Scientist: The target is the bacterial plasmid stabilization protein ParE: MTAYGLSLAAEDDLRGIWRYTYDTWGAEQADKYFDQIEACCDAVGAGRARYKSFSALPDGVQIHRCERHYIVWLVGERPIIIAILHERMDFVQRLKDRF

The starting binder is a nanobody: QVQLQESGGGLVQSGGSLRLSCAASRNIFFFYNMGWYRQAPGNQRELVASINFPEDTNYVDSVKGRFTISRDIAENTVYLQMNSLNPEDTAVYYCKGTRYSGGKYYEYWGKGTQVTVSS

Backbone model:
Amino acid sequence: MTAYGLSLAAEDDLRGIWRYTYDTWGAEQADKYFDQIEACCDAVGAGRARYKSFSALPDGVQIHRCERHYIVWLVGERPIIIAILHERMDFVQRLKDRF
Amino acid sequence: QVQLQESGGGLVQSGGSLRLSCAASRNIFFFYNMGWYRQAPGNQRELVASINFPEDTNYVDSVKGRFTISRDIAENTVYLQMNSLNPEDTAVYYCKGTRYSGGKYYEYWGKGTQVTVSS
Repeated sequence: MTAYGLSLAAEDDLRGIWRYTYDTWGAEQADKYFDQIEACCDAVGAGRARYKSFSALPDGVQIHRCERHYIVWLVGERPIIIAILHERMDFVQRLKDRF
Repeated sequence: QVQLQESGGGLVQSGGSLRLSCAASRNIFFFYNMGWYRQAPGNQRELVASINFPEDTNYVDSVKGRFTISRDIAENTVYLQMNSLNPEDTAVYYCKGTRYSGGKYYEYWGKGTQVTVSS
């Protein structure tokens, strides 16, 4: 079992990020960016990611900035990543649709 | 470091079915591709089926319509459903995964699982 899980919504976020990066900058940049995102996900799973919590979100939800995106997860022995949102998005609004 | 572990091989009668599993030590969502290869005694290892990111599947002609590759991200496992097996399918089946890391693509292989189809 891996150190973290991905929700279906987080998987969809990642597919969109890859497609956008691929279409804009090509395959090598998309693969490079995914390598960076995976490293951040690994840090979340290992408990090494610096995180924030917000009162507007349910207890047990934490976020970490990874490059141009926020990784959002449910706290636990094995974190579940529930969203990967671009830094310019209103992540509070976007996350209310994920609970 | 990446580890791939196959399971589900065994002895089955001709016409029967088996489901192979490949568990990975890293999240399979981030693999460039994953797939199944097989090698019968005296032959070269050959591709059977693959999934290429984001979701393209490929099959060698001899298994089309009989074998189905799939993955379950939540269980972090890639599957090969093998139906209508015949003795020609007898081989060691290997899981393979390719990953991008540090500017390079790396291939990883499992140790294999034996599939034997009796007539």

With each chain numbered sequentially, where is the site?

Colleague: Mostly on ParE's helices, where hydrophobic L14, W18, F34 and I37 lie among R15 and acidic E11, D31, D35, E38 and D42. Loop residues T2, Y4 and L6 adjoin them. All structures and binding changes here come from computation, with no laboratory measurement.

Scientist: The first variant has F53Y and E55R in the binder's CDR2. F53 rests against target W18 and F34, while E55 has no steady partner. How does it fare?

Colleague: It comes out far behind the start in the prediction. Y53 lies against target R15 instead, and R55 takes over W18. Losing aromatic packing may be the cost.

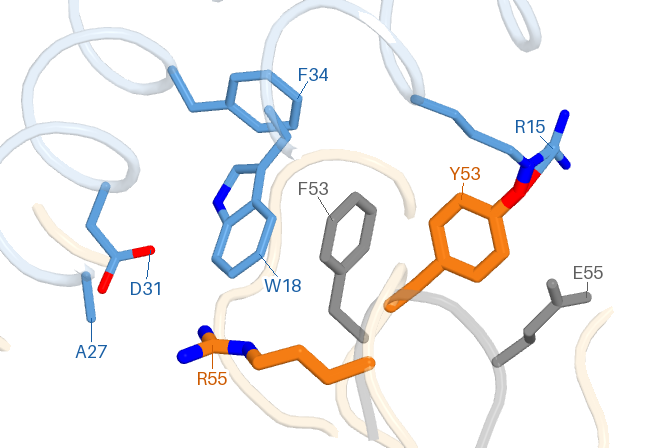
F53Y and E55R near target R15, W18 and F34, with old side chains gray, new ones orange and target residues blue. These views use one predicted model apiece and draw its polar contacts as dashes; a bond that most other predictions lack is treated as absent in the text.

Scientist: What about R26V and F29L in CDR1, with S101I in CDR3? R26 forms salt bridges with target E38 and D42, F29 nestles among target L6, E11, L14, R15 and F34, and S101 grazes target D35.

Colleague: That is a much poorer predicted binder, with no reliable placement. Valine cannot pair with acids, and leucine probably fills less of the ring's space.

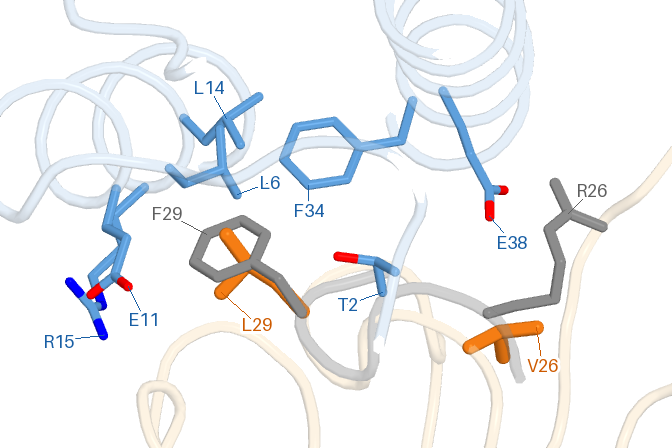
F29L and R26V near target L14, F34 and E38.

Scientist: Suppose those CDR1 positions take R26K and F29I, while F53P replaces the ring on target W18.

Colleague: The calculation strongly disfavors it and leaves the pose uncertain. Lysine keeps the charge, so I suspect the missing rings.

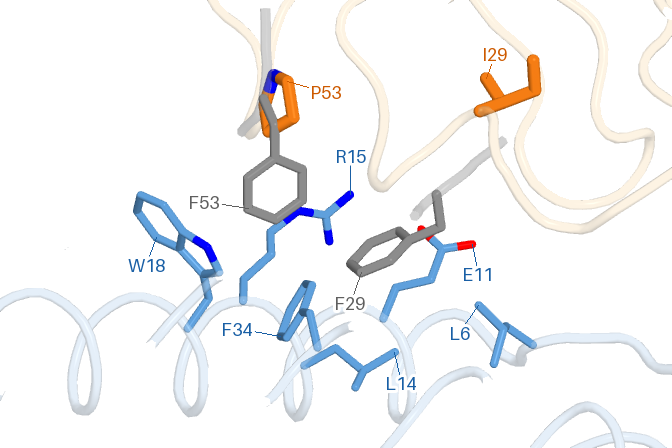
F29I and F53P near target L14, W18 and F34, overlaid on the starting pose.

Scientist: And F29L, at the target L14 patch, with R99P? In CDR3, R99 pairs with target E38.

Colleague: They are expected to hurt badly, and no convincing pose emerges. Proline removes the charge and constrains the backbone, perhaps compounding the smaller side chain at 29.

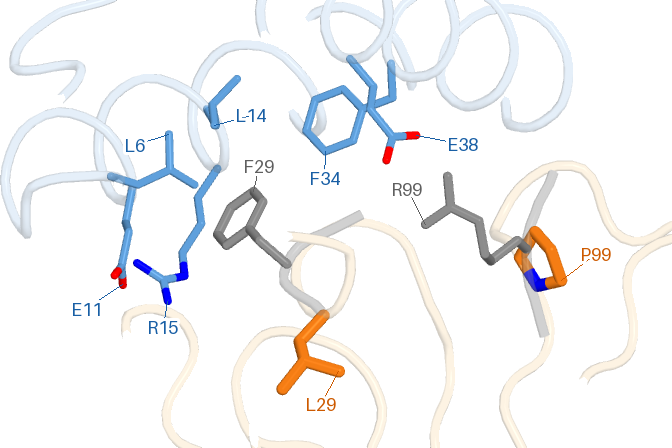
F29L and R99P near target L14, F34 and E38, overlaid on the starting pose.

Scientist: Next are N27G, Y100L and Y105F. CDR1's N27 touches target Y4. In CDR3, Y100 lies along target D31, K32 and D35, and Y105 hydrogen-bonds to D31.

Colleague: This variant is far less likely to bind, by the model, which cannot place it reliably. Losing the tyrosine hydroxyls may suit this charged surface poorly.

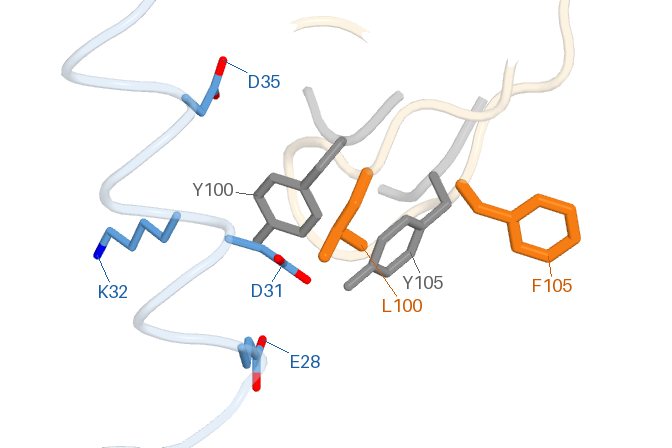
Y100L and Y105F near target D31, K32 and D35, overlaid on the starting pose.

Scientist: How about F29S, F53T and Y100V, replacing the rings on target L14, W18 and D31 respectively?

Colleague: It falls well behind in the prediction, without a dependable pose. Such small side chains presumably bury too little surface.

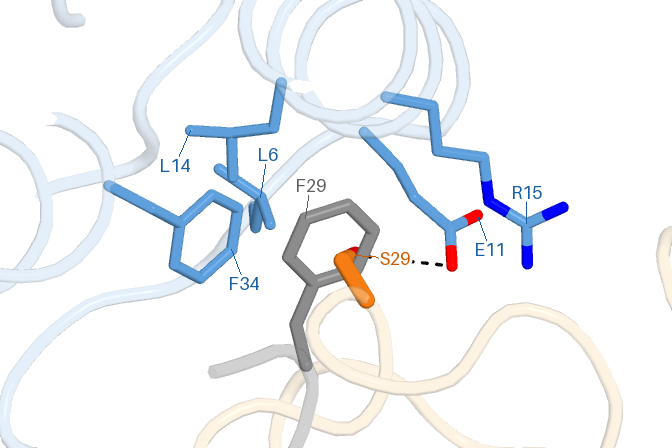
F29S near target L6, L14 and F34.

Scientist: Now take F53Y, P54M and R99K. F53 sits on target W18 and F34, CDR2's P54 has no steady contact, and R99 pairs with target E38.

Colleague: This is a better predicted binder and becomes the working design. Y53 packs against W18 and hydrogen-bonds to it, M54 lies on target R15, and K99 keeps the salt bridge. Methionine's flexible chain plausibly suits arginine's hydrocarbon stem. F53Y also appeared in the first variant, so its accompanying mutations seem to matter.

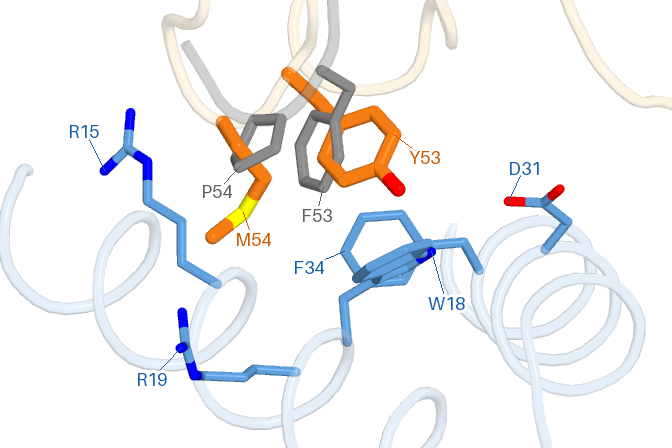
F53Y and P54M near target R15, W18 and F34.

Scientist: From there, what of F29W, M54W and Y100N? The old residues cover the target's L14 patch, R15 and D31 respectively.

Colleague: Predicted binding is much poorer, and the placement is unresolved. The tryptophans may be too bulky, or asparagine too short.

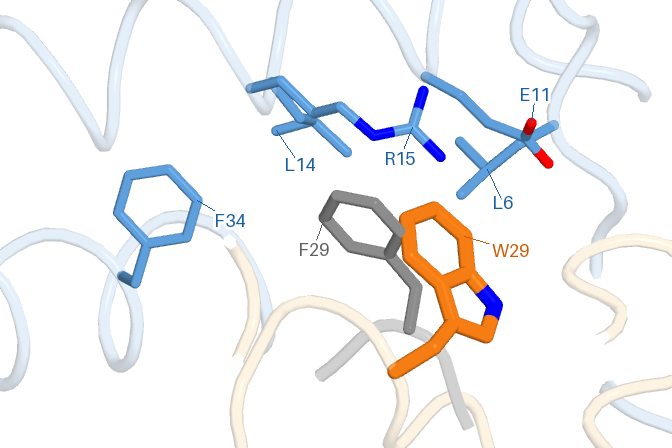
F29W near target L6, L14 and F34.

Scientist: Consider R26K, F30L and Y105H. R26 pairs with target E38 and D42, CDR1's F30 packs against target L14, F34, I37 and E38, and Y105 bonds to target D31.

Colleague: The set is heavily disfavored by the calculation, with no trustworthy pose. These swaps look conservative, but each shortens a side chain's reach, which could loosen the fit.

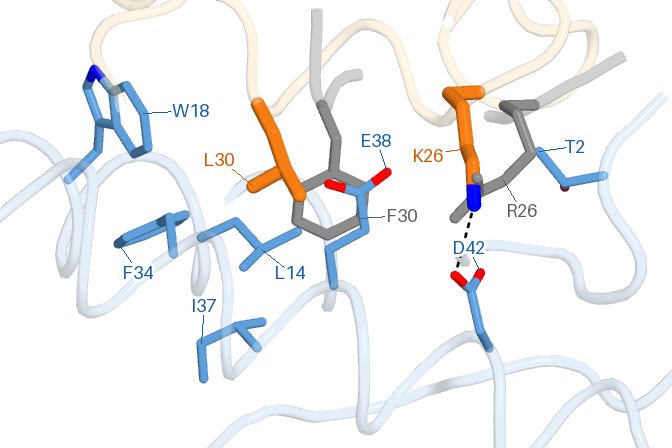
F30L and R26K near target F34, I37, E38 and D42.

Scientist: What if F30N replaces that ring by target I37, and Y32N replaces a CDR1 tyrosine that only brushes target D31?

Colleague: By the model, binding becomes far less likely and the pose doubtful. A small polar amide is probably a poor match for the hydrophobic surface under F30.

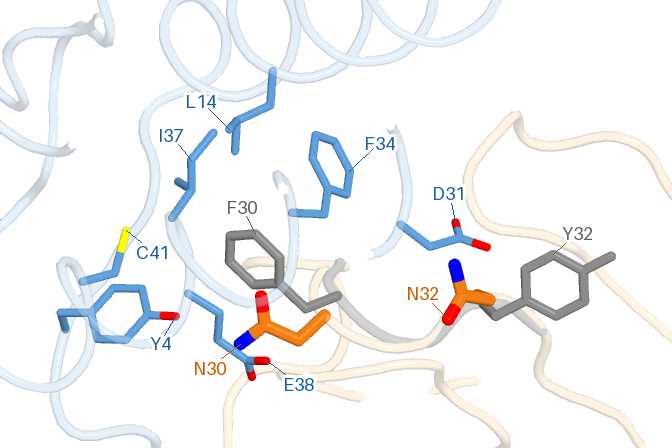
F30N and Y32N near target D31, F34 and I37, overlaid on the working design's pose.

Scientist: Then R26N, F30I and Y100W, where the old residues meet target D42, I37 and D31 respectively?

Colleague: It comes out a long way behind in the prediction, again lacking a firm placement. Lost charge, a branched replacement for a flat ring, or tryptophan's bulk could each contribute.

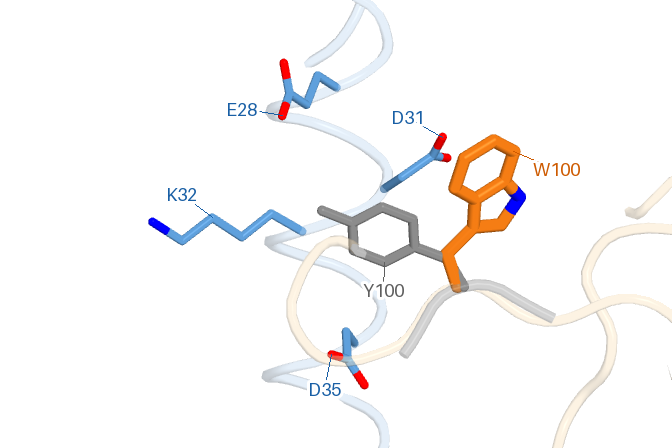
Y100W near target E28, D31 and D35, overlaid on the working design's pose.

Scientist: R26E reverses the charge facing target E38 and D42. It comes with Y32N, at the light contact with target D31. What happens?

Colleague: The pair is expected to hurt, though less severely. N32 gains a hydrogen bond to D31, but E26 sits near E38, probably trading attraction for repulsion. The contacts don't explain why this costs less than the earlier variants changing R26.

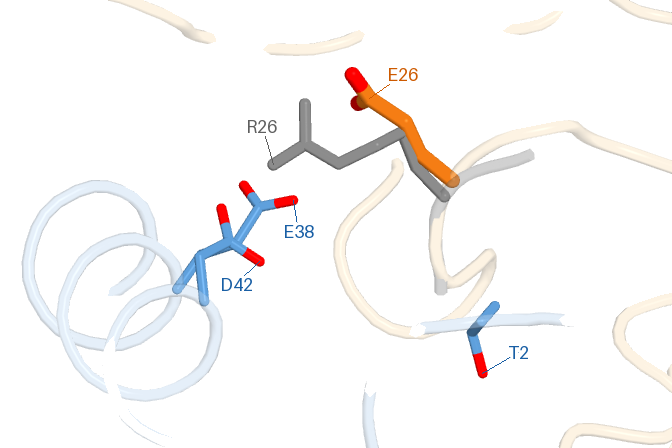
R26E near target E38 and D42.

Scientist: And N27S, beside target Y4, with Y100S and Y105E, both beside target D31?

Colleague: That makes a far poorer predicted binder, whose position is unclear. Both tyrosine rings go, and glutamate would likely repel D31.

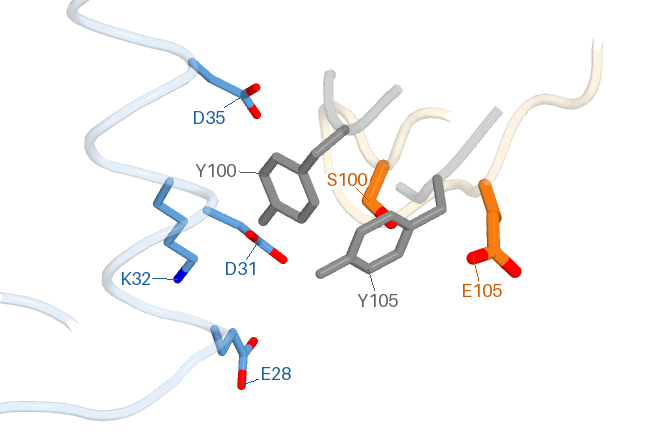
Y100S and Y105E near target E28, D31 and D35.

Scientist: What about Y32K and E55R? Y32 skims target D31, and in the working design E55 forms a salt bridge with target R15.

Colleague: The calculation favors this variant, so both mutations carry forward. Binder K32 packs against D31 and forms a salt bridge with it, a plausible source of the gain. R55 lies against R15 despite their like charges, so its contribution is unclear. Elsewhere, F30 reaches target C41, while Y53 loses its hydrogen bond to target W18.

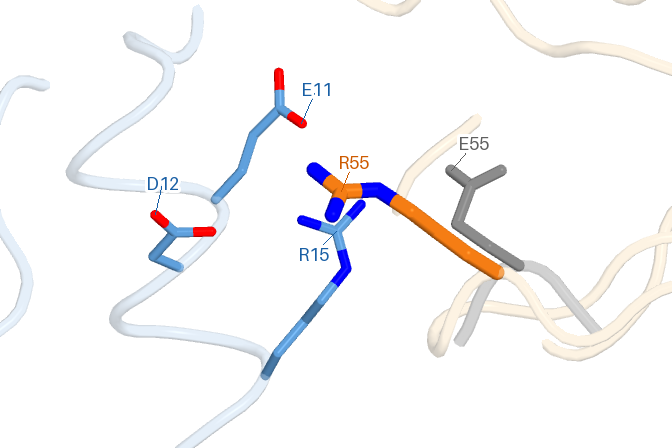
E55R near target E11, D12 and R15.

Scientist: Next come N27V, M34I and Y106V. N27 touches target Y4, while binder M34 in CDR1 and Y106 in CDR3 have no steady target contact.

Colleague: It comes out ahead in the prediction and is the new working design. V27 packs against target T2, Y4 and L6, suggesting that a small hydrophobic group suits this loop. I34 and V106 still have no steady partners, but could act indirectly. Y100 gains a hydrogen bond to target E28, while it and binder G102 let go of target D35.

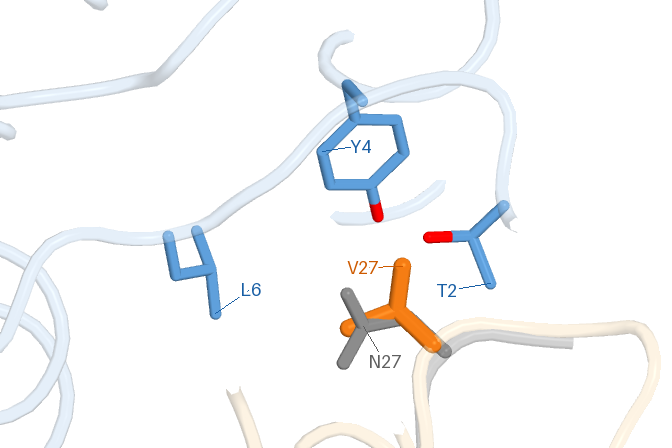
N27V near target T2, Y4 and L6.

Scientist: How do R26N and K99R compare? Both old residues pair with target E38, and R26 also with D42.

Colleague: They are expected to hurt considerably. R99 keeps its salt bridge, whereas N26 only grazes target T2 and E38. That points to the lost charge pairing at 26.

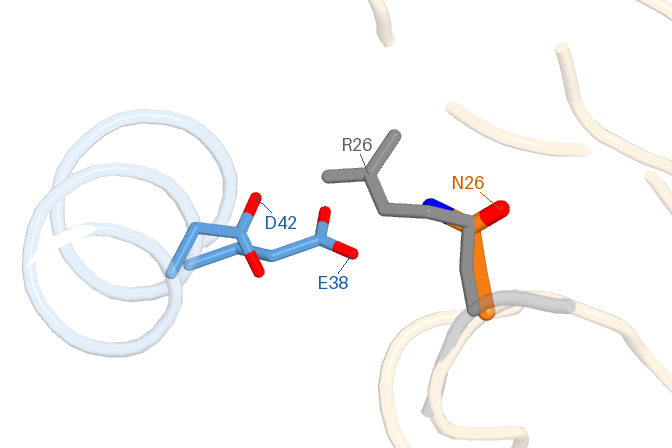
R26N near target E38 and D42.

Scientist: And F29Y, Y53R and S101G? F29 occupies the target's L14 patch, and S101 brushes target D35. Y53 now packs on target W18 and F34, with hydrogen bonds to D31 and, through backbone, R15.

Colleague: The model rates it much less likely to bind. Y29 hydrogen-bonds to R15's backbone but loses target L6. R53 stays on W18 and pairs with D31 but leaves F34, and G101 changes little. R55 gains a salt bridge to target E11 while leaving R15, and binder K32 loses D31. The new polar contacts apparently fail to repay those losses.

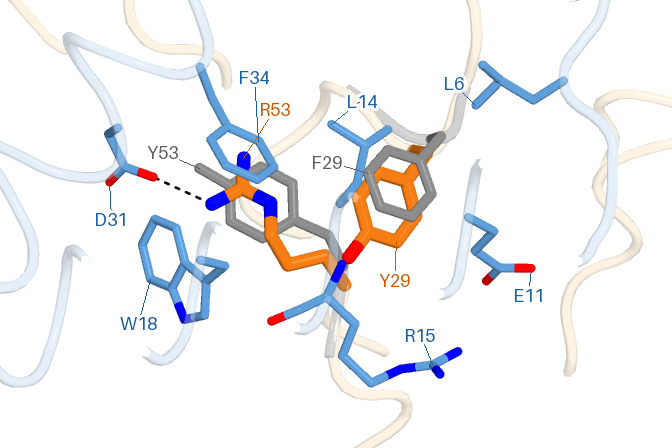
F29Y and Y53R near target L6, R15, W18 and D31.

Scientist: What of F30L, K32R and Y105H? F30 covers target L14, F34, I37, E38 and C41, while binder K32 and Y105 hold target D31.

Colleague: It is strongly disfavored by the calculation, and the pose shifts. R32 touches target W18 and pairs with D31 and D35, but L30 and H105 have no steady contacts. Binder I28 moves onto target L14 and F34, as V27 and F29 leave target L6. Extra salt bridges seem not to replace the aromatic packing.

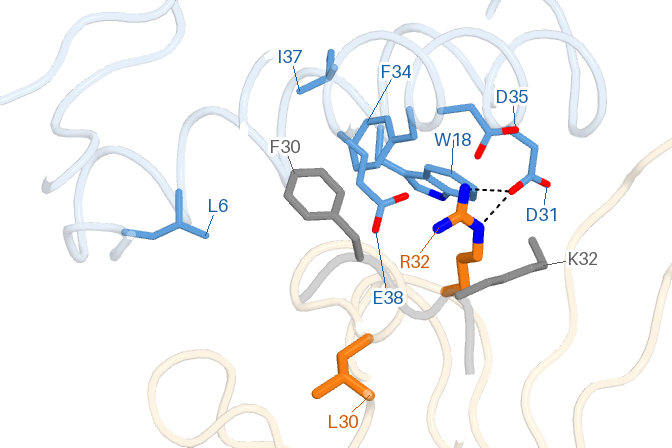
K32R and F30L near target W18, D31, F34 and D35.

Scientist: Which design is best overall?

Colleague: The one carrying N27V, Y32K, M34I, F53Y, P54M, E55R, R99K and Y106V. It is a far better predicted binder than the start, with a confidently modelled interface.

Its sequence is: QVQLQESGGGLVQSGGSLRLSCAASRVIFFFKNIGWYRQAPGNQRELVASINYMRDTNYVDSVKGRFTISRDIAENTVYLQMNSLNPEDTAVYYCKGTKYSGGKYVEYWGKGTQVTVSS

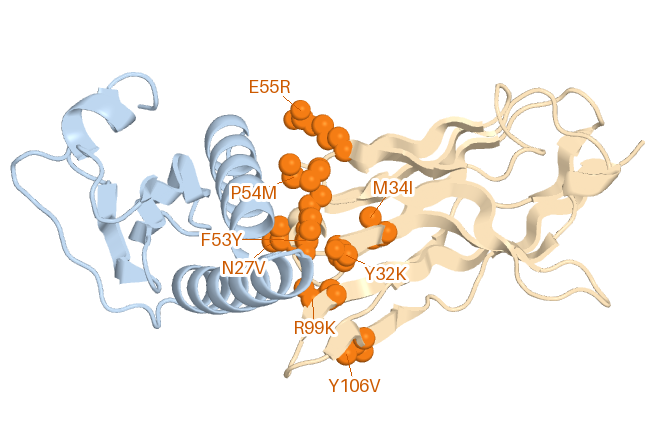
The final complex, with the target pale blue, the binder pale orange and side chains changed from the start as orange spheres.

Scientist: So what does ParE want from a binder?

Colleague: The predictions favor phenylalanines at binder 29 and 30 over the target's hydrophobic patch around L14 and F34, with valine at 27 against its L6 loop. They favor tyrosine at 53 on target W18, and methionine at 54 along target R15 and W18. Positive side chains suit the target's acids: R26 for E38 and D42, K99 for E38, and lysine at 32 for D31. Binder Y100 and Y105 add packing and hydrogen bonds around target E28 and D31.

Mutations always came in groups, so these individual roles are inferences. Still, the predictions argue against removing the positive charge at 26, replacing the rings at 29, 30, 100 or 105 even conservatively, or giving up hydrophobic packing to gain a salt bridge.